# A helical minibinder against a MobA/MobL family protein

The starting design is a 65-residue minibinder with two helices, and it has no confidently predicted way of sitting on its target, a MobA/MobL family protein from Aurantimonadaceae.

Target sequence: MSSDLRSELGKTFDLAIRRHEAKVLKTSHDWKTLQDIEERHNRAREAADQGYRQEYGTRVEQARLDILAEKTSRTFDIRPPFGTDNFRKDAIDREAHRRVQADHDATIAGINEREVRAIETLLSEATERRALDGAARKEFGRATDRRSGRDRRINPSFD

Starting binder: MKKKEEMKEEKKELKEFYEKKSKKLTEFILSSDDKEDIEFLKNQEKIFKKRYKQLLKRIVFRYSN

The predicted pose of the binder on its target:
Amino acid sequence: MSSDLRSELGKTFDLAIRRHEAKVLKTSHDWKTLQDIEERHNRAREAADQGYRQEYGTRVEQARLDILAEKTSRTFDIRPPFGTDNFRKDAIDREAHRRVQADHDATIAGINEREVRAIETLLSEATERRALDGAARKEFGRATDRRSGRDRRINPSFD
Amino acid sequence: MKKKEEMKEEKKELKEFYEKKSKKLTEFILSSDDKEDIEFLKNQEKIFKKRYKQLLKRIVFRYSN
Repeated sequence: MSSDLRSELGKTFDLAIRRHEAKVLKTSHDWKTLQDIEERHNRAREAADQGYRQEYGTRVEQARLDILAEKTSRTFDIRPPFGTDNFRKDAIDREAHRRVQADHDATIAGINEREVRAIETLLSEATERRALDGAARKEFGRATDRRSGRDRRINPSFD
Repeated sequence: MKKKEEMKEEKKELKEFYEKKSKKLTEFILSSDDKEDIEFLKNQEKIFKKRYKQLLKRIVFRYSN
């Protein structure tokens, strides 16, 4: 549990460092796109957390019903001995809570994963744009140097 | 009681991780010459802190239920 939360926080840090090291988000459009990605996913996490807190009891009750249905389908002629009803009830309660918490963790992990992918895509596209811009500038510079140096010095027939 | 100690340990571990990484972000900010990079890093520092606070709330809720 604790290591999963540290992993979530670590991914946020790693993305910040990747942008810093790459230095590729230079346009106001890129900044706006990054802010939009971060804002959308933060709103999604806040909404998921709010729904989880508000609906927790209902989700646990549904999980209890699911667990009971699973146990009934596996055991046809089982009536528990006296004294085991409380143990089964406690075990069912613990499993129901675990499932609801795990489902929420998975929902948050999915939001985080989509955000990471969106930011990685933005960084890859920005990196490609900078590489293409650099190649275009280098080719333009070579063409300009050849023309201005050669035409002015060497070709008197045009002048 | 045991639950309370487990919650405190998880919060402590997350806090130590957060502080270590937050210190690195601050070091990058202080070492940067580029105003655009500084603005980005400060924004990332705010997002990082917000994420940390969200995770703290999740720990508290989990141990309350």

All structures and binding effects here are a model's estimates, presumably sensible but never measured. Substitutions are always in the binder, and the target's residues are marked as such.

## The second helix and the tail

What happens when Q44I and R51E in the second helix join N65Q in the tail? The mutant ranks worse than the start. It reverses a charge at 51, but neither design docks reliably, so contacts cannot explain the drop.

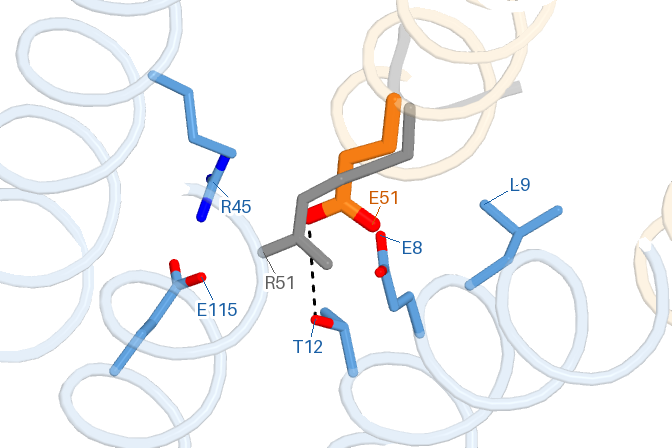
R51E near target E8, R45 and E115, with the old side chain gray, the new one orange and target residues blue. The close-ups each come from a single predicted structure, whose polar contacts are dashed; the discussion ignores those that don't recur across predictions.

And Q44M with R51K, which keeps that charge positive? This is a predicted loss too, again with no dependable placement to interpret.

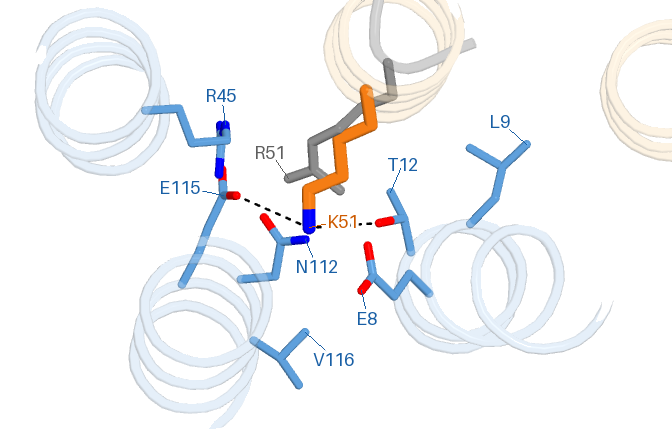
R51K near target E8, T12, R45 and E115.

How does the second helix take F48A and F61N? The mutant scores below the start. Two aromatic rings go, but whether they touched the target is unclear.

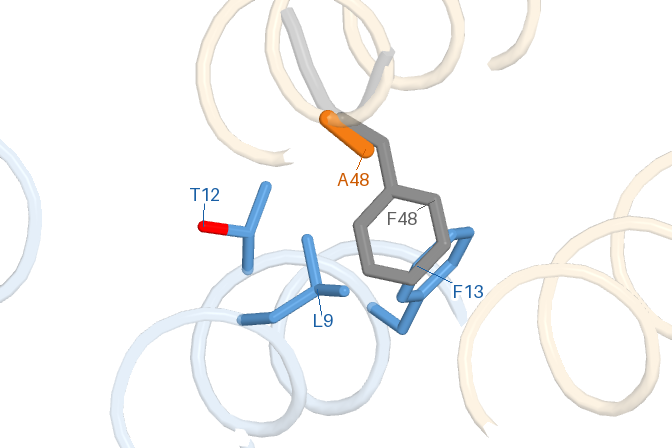
F48A near target L9, T12 and F13, with the old binder laid onto the new pose.

## Position 14 and the second helix

What about L14M in the first helix, with I59A and R62L in the second? Predicted affinity decreases. The binder's position stays unresolved, leaving no structural explanation.

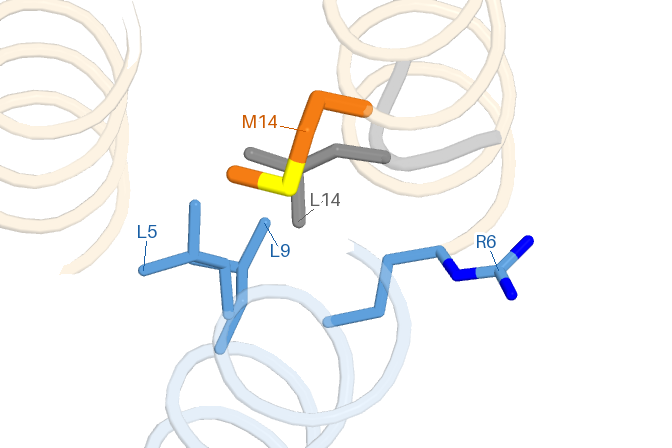
L14M near target L5, R6 and L9.

Suppose we try L14D, N43E and L55G instead? The predicted gain is large, and this mutant becomes the current lead. A well-defined complex appears, in which D14 lies against target L5 and forms a salt bridge with target R6. E43 makes no consistent contact, and G55 only grazes target L5. The new charge pair plausibly anchors the first helix, and removing the leucine at 55 may make room, but neither effect is isolated.

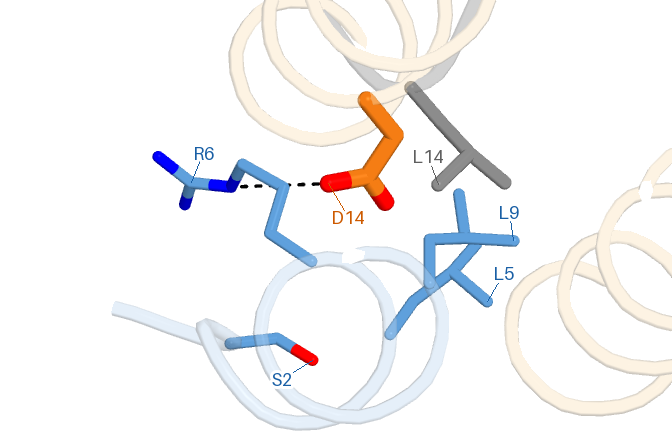
L14D near target S2, L5, R6 and L9.

## The arginines of the second helix

What do R58K and R62Q do to the current lead? They are predicted to be severely damaging, and the defined pose disappears. R58 had formed salt bridges with target E8 and D49 and leaned on target I108, while R62 rested on target Q101. Lysine keeps the charge but lacks arginine's broad guanidinium group, which may be needed to span both acids.

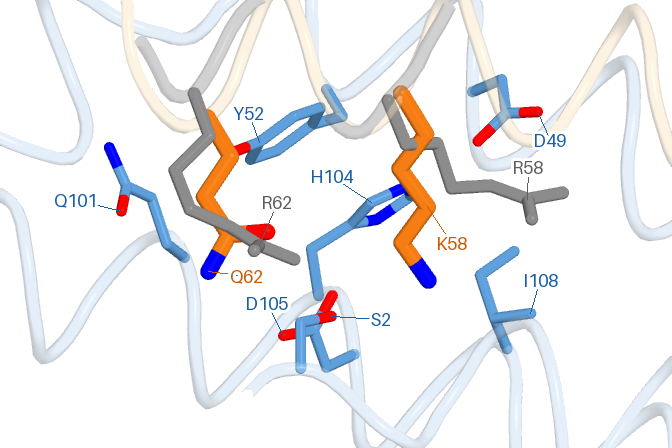
R58K and R62Q on the earlier pose, near target D49, Q101, D105 and I108.

How about D37Q, R51S and R58Y together? The mutant ranks far worse, with no reliable docking. D37 had no stable partner, but R51 paired with target E8 and E115 and hydrogen-bonded to target N112. Neutral side chains at 51 and 58 cannot form salt bridges, a likely source of the loss.

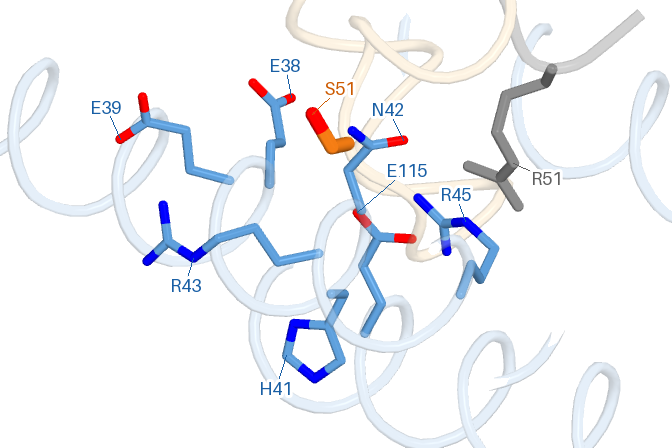
R51S on the earlier pose, near target N42, R45 and E115.

Where do D14E and R58V leave us? Far below the current lead, with the placement uncertain. Glutamate could in principle still pair with target R6, whereas valine cannot replace the salt bridges of R58. That makes R58V the likelier cause, though the longer acid may also fit poorly.

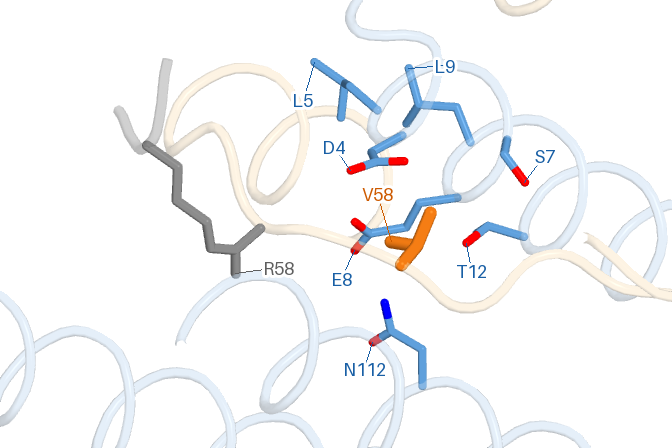
R58V on the earlier pose, near target L5, E8 and L9.

## The aromatic contacts and their neighbors

What follows from Q44H and Y52I in the second helix? Predicted affinity decreases sharply, and the complex loses definition. Q44 had touched target A16 and hydrogen-bonded to target E38, and binder Y52 lay against target L9. A rigid imidazole may fit badly at 44, or isoleucine may fail to cover the leucine.

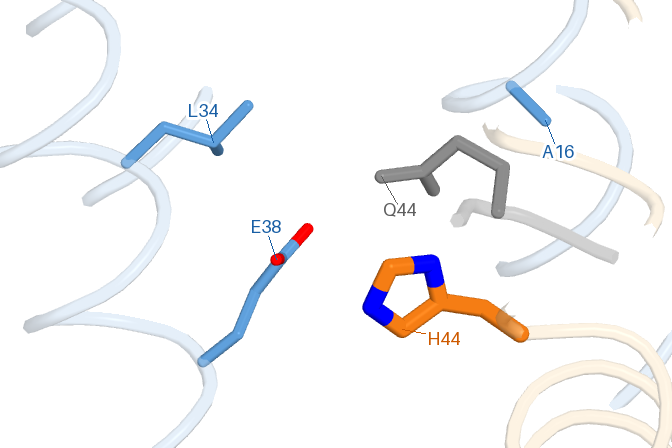
Q44H on the earlier pose, near target A16, L34 and E38.

Consider K21R and F28P in the first helix, plus F61L: what should we expect? A large predicted loss follows, with no settled pose. K21 had lain on target F13, F28 on target I17, and F61 on target Y52, R53 and Y56. Proline tends to break helices and leucine offers no flat ring, so either could be responsible.

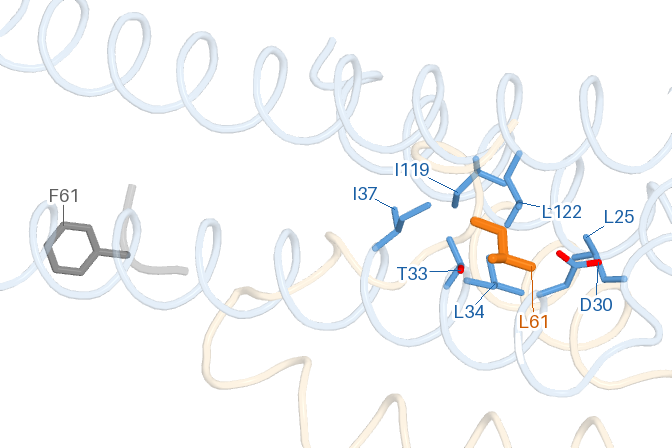
F61L on the earlier pose, near target L25, L34 and I37.

And F48L with F61D? This mutant scores far below the current lead and no longer docks with confidence. F48 had covered target L9, T12 and F13, a largely nonpolar patch that leucine may fill less well. Aspartate meanwhile puts a small, charged group where F61 met two target tyrosines.

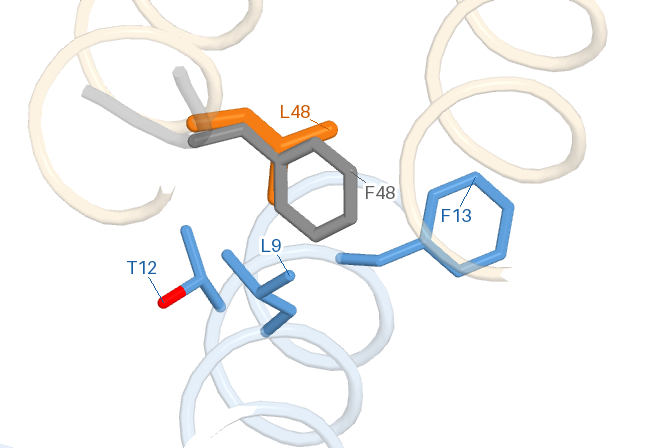
F48L near target L9, T12 and F13.

## Where the helices approach the turn

What comes of K24V in the first helix and Q44S in the second? The pair is predicted to be advantageous and gives us a new current lead. V24 keeps the lysine's contact with target F13, now through a compact nonpolar side chain. S44 trades the contacts with target A16 and E38 for a hydrogen bond to target R19. Elsewhere, binder D34 gains a salt bridge with target K26, and F40 reaches target L25. Smaller side chains may let this end settle closer, though the credit cannot be divided.

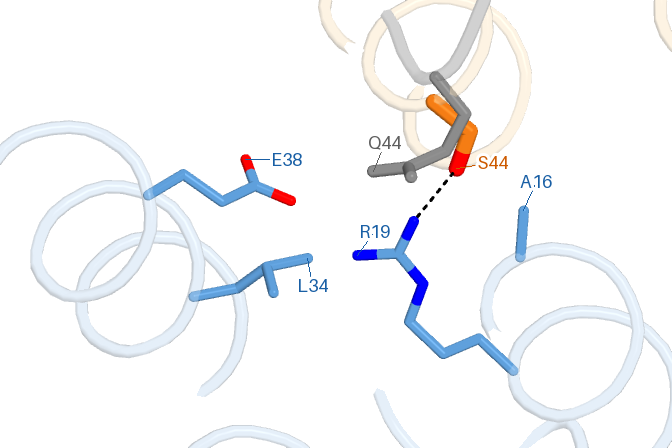
Q44S near target A16, R19, L34 and E38.

How do E36Q, F40Y and F61Y fare along the second helix? They rank far worse, and the pose becomes unreliable. E36 only brushed target K26, but F40 nestled against target L25, W31 and L34, where a hydroxyl may be hard to bury. The hydroxyl added at 61 could likewise disturb the packing on target Y52, R53 and Y56.

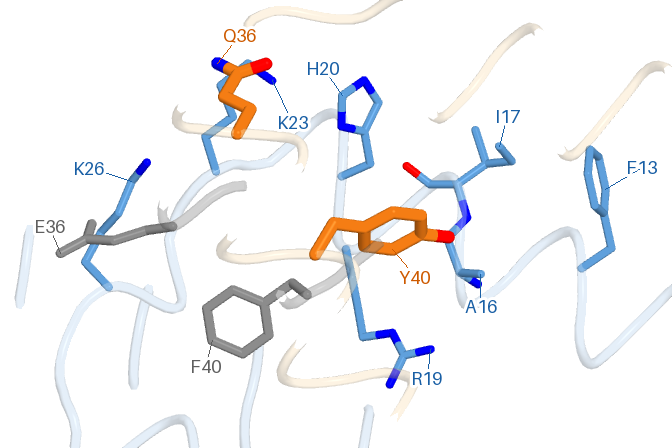
F40Y and E36Q on the earlier pose, near target R19, H20, K23 and K26.

What about F28M and E39K, on either side of the turn? Predicted affinity increases, and both substitutions enter the current lead. M28 touches target I17 and H20 just as phenylalanine did, and K39 lies on target W31 as glutamate did. Flexible methionine may fit more snugly, and lysine's charge may suit the indole ring, but the unchanged partners leave the gain unexplained.

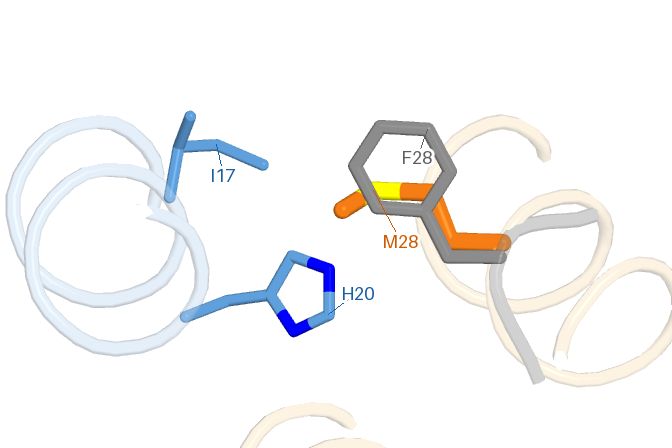
F28M near target I17 and H20.

## Position 51 and the charged contacts

What is the effect of E13S in the first helix with R51F? A large predicted loss, without a trustworthy pose. E13 had formed a salt bridge with target R6. R51, though close to the like-charged target R45, paired with target E115 and hydrogen-bonded to target T12. Neither replacement can keep its salt bridge, which probably outweighs any relief from repulsion.

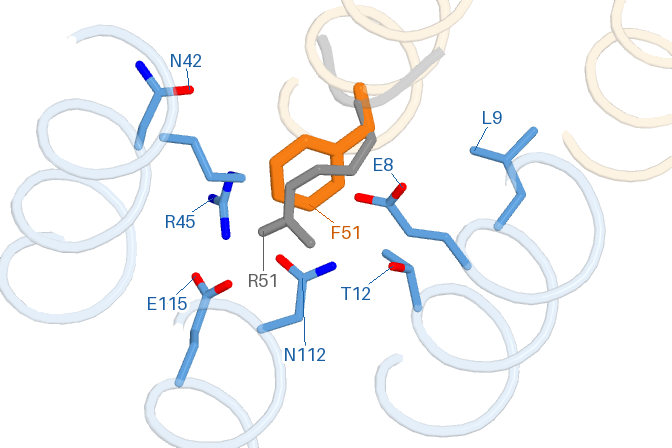
R51F on the earlier pose, near target T12, R45 and E115.

And if the second helix receives F40L, R51K and R58W? The mutant scores far below the current lead, its placement uncertain. Leucine offers target L25, W31 and L34 less surface, lysine may not reach both target T12 and E115, and tryptophan cannot supply the charge that paired with target E8 and D49. Any of these could contribute.

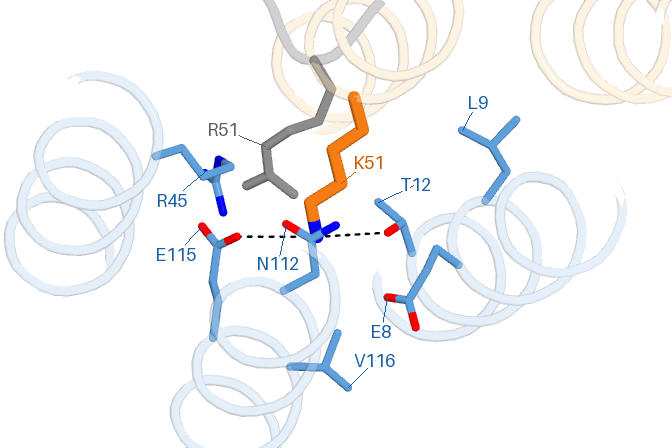
R51K near target E8, T12, R45 and E115.

## What this target wants from a binder

The best design carries L14D, K24V, F28M, E39K, N43E, Q44S and L55G. It ranks far better than the start and has a confidently predicted interface.

Its sequence is: MKKKEEMKEEKKEDKEFYEKKSKVLTEMILSSDDKEDIKFLKESEKIFKKRYKQGLKRIVFRYSN

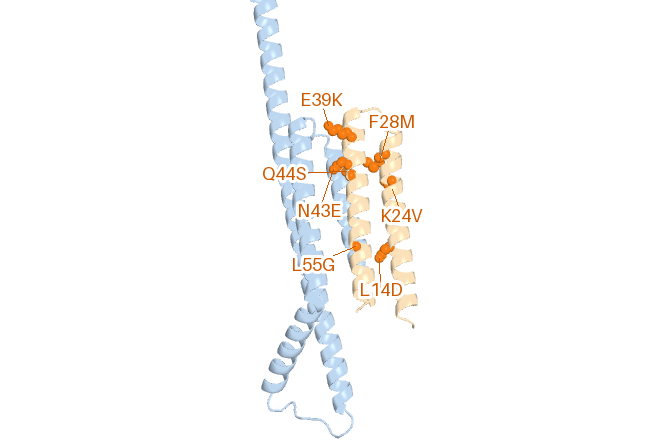
The final complex, with the target pale blue, the binder pale orange and side chains that differ from the start as orange spheres.

The predictions favor acids at binder positions 13 and 14, facing target R6, and arginines at 51, 58 and 62, facing target E115, the E8 and D49 pair, and D105 respectively. They also favor aromatic packing: binder F17, F48 and Y52 around target L9, F40 against target L25, W31 and L34, and F61 against target Y52, R53 and Y56.

Compact side chains at 24, 44 and 55, methionine at 28 and lysine at 39 accompany the predicted gains. Every mutant changes several positions, so each individual preference remains an inference.

The predictions argue against putting proline in the first helix and against replacing R51, R58, F40, F48 or F61. Even lysine at those arginines, or leucine or tyrosine at those phenylalanines, appears only in mutants that rank worse.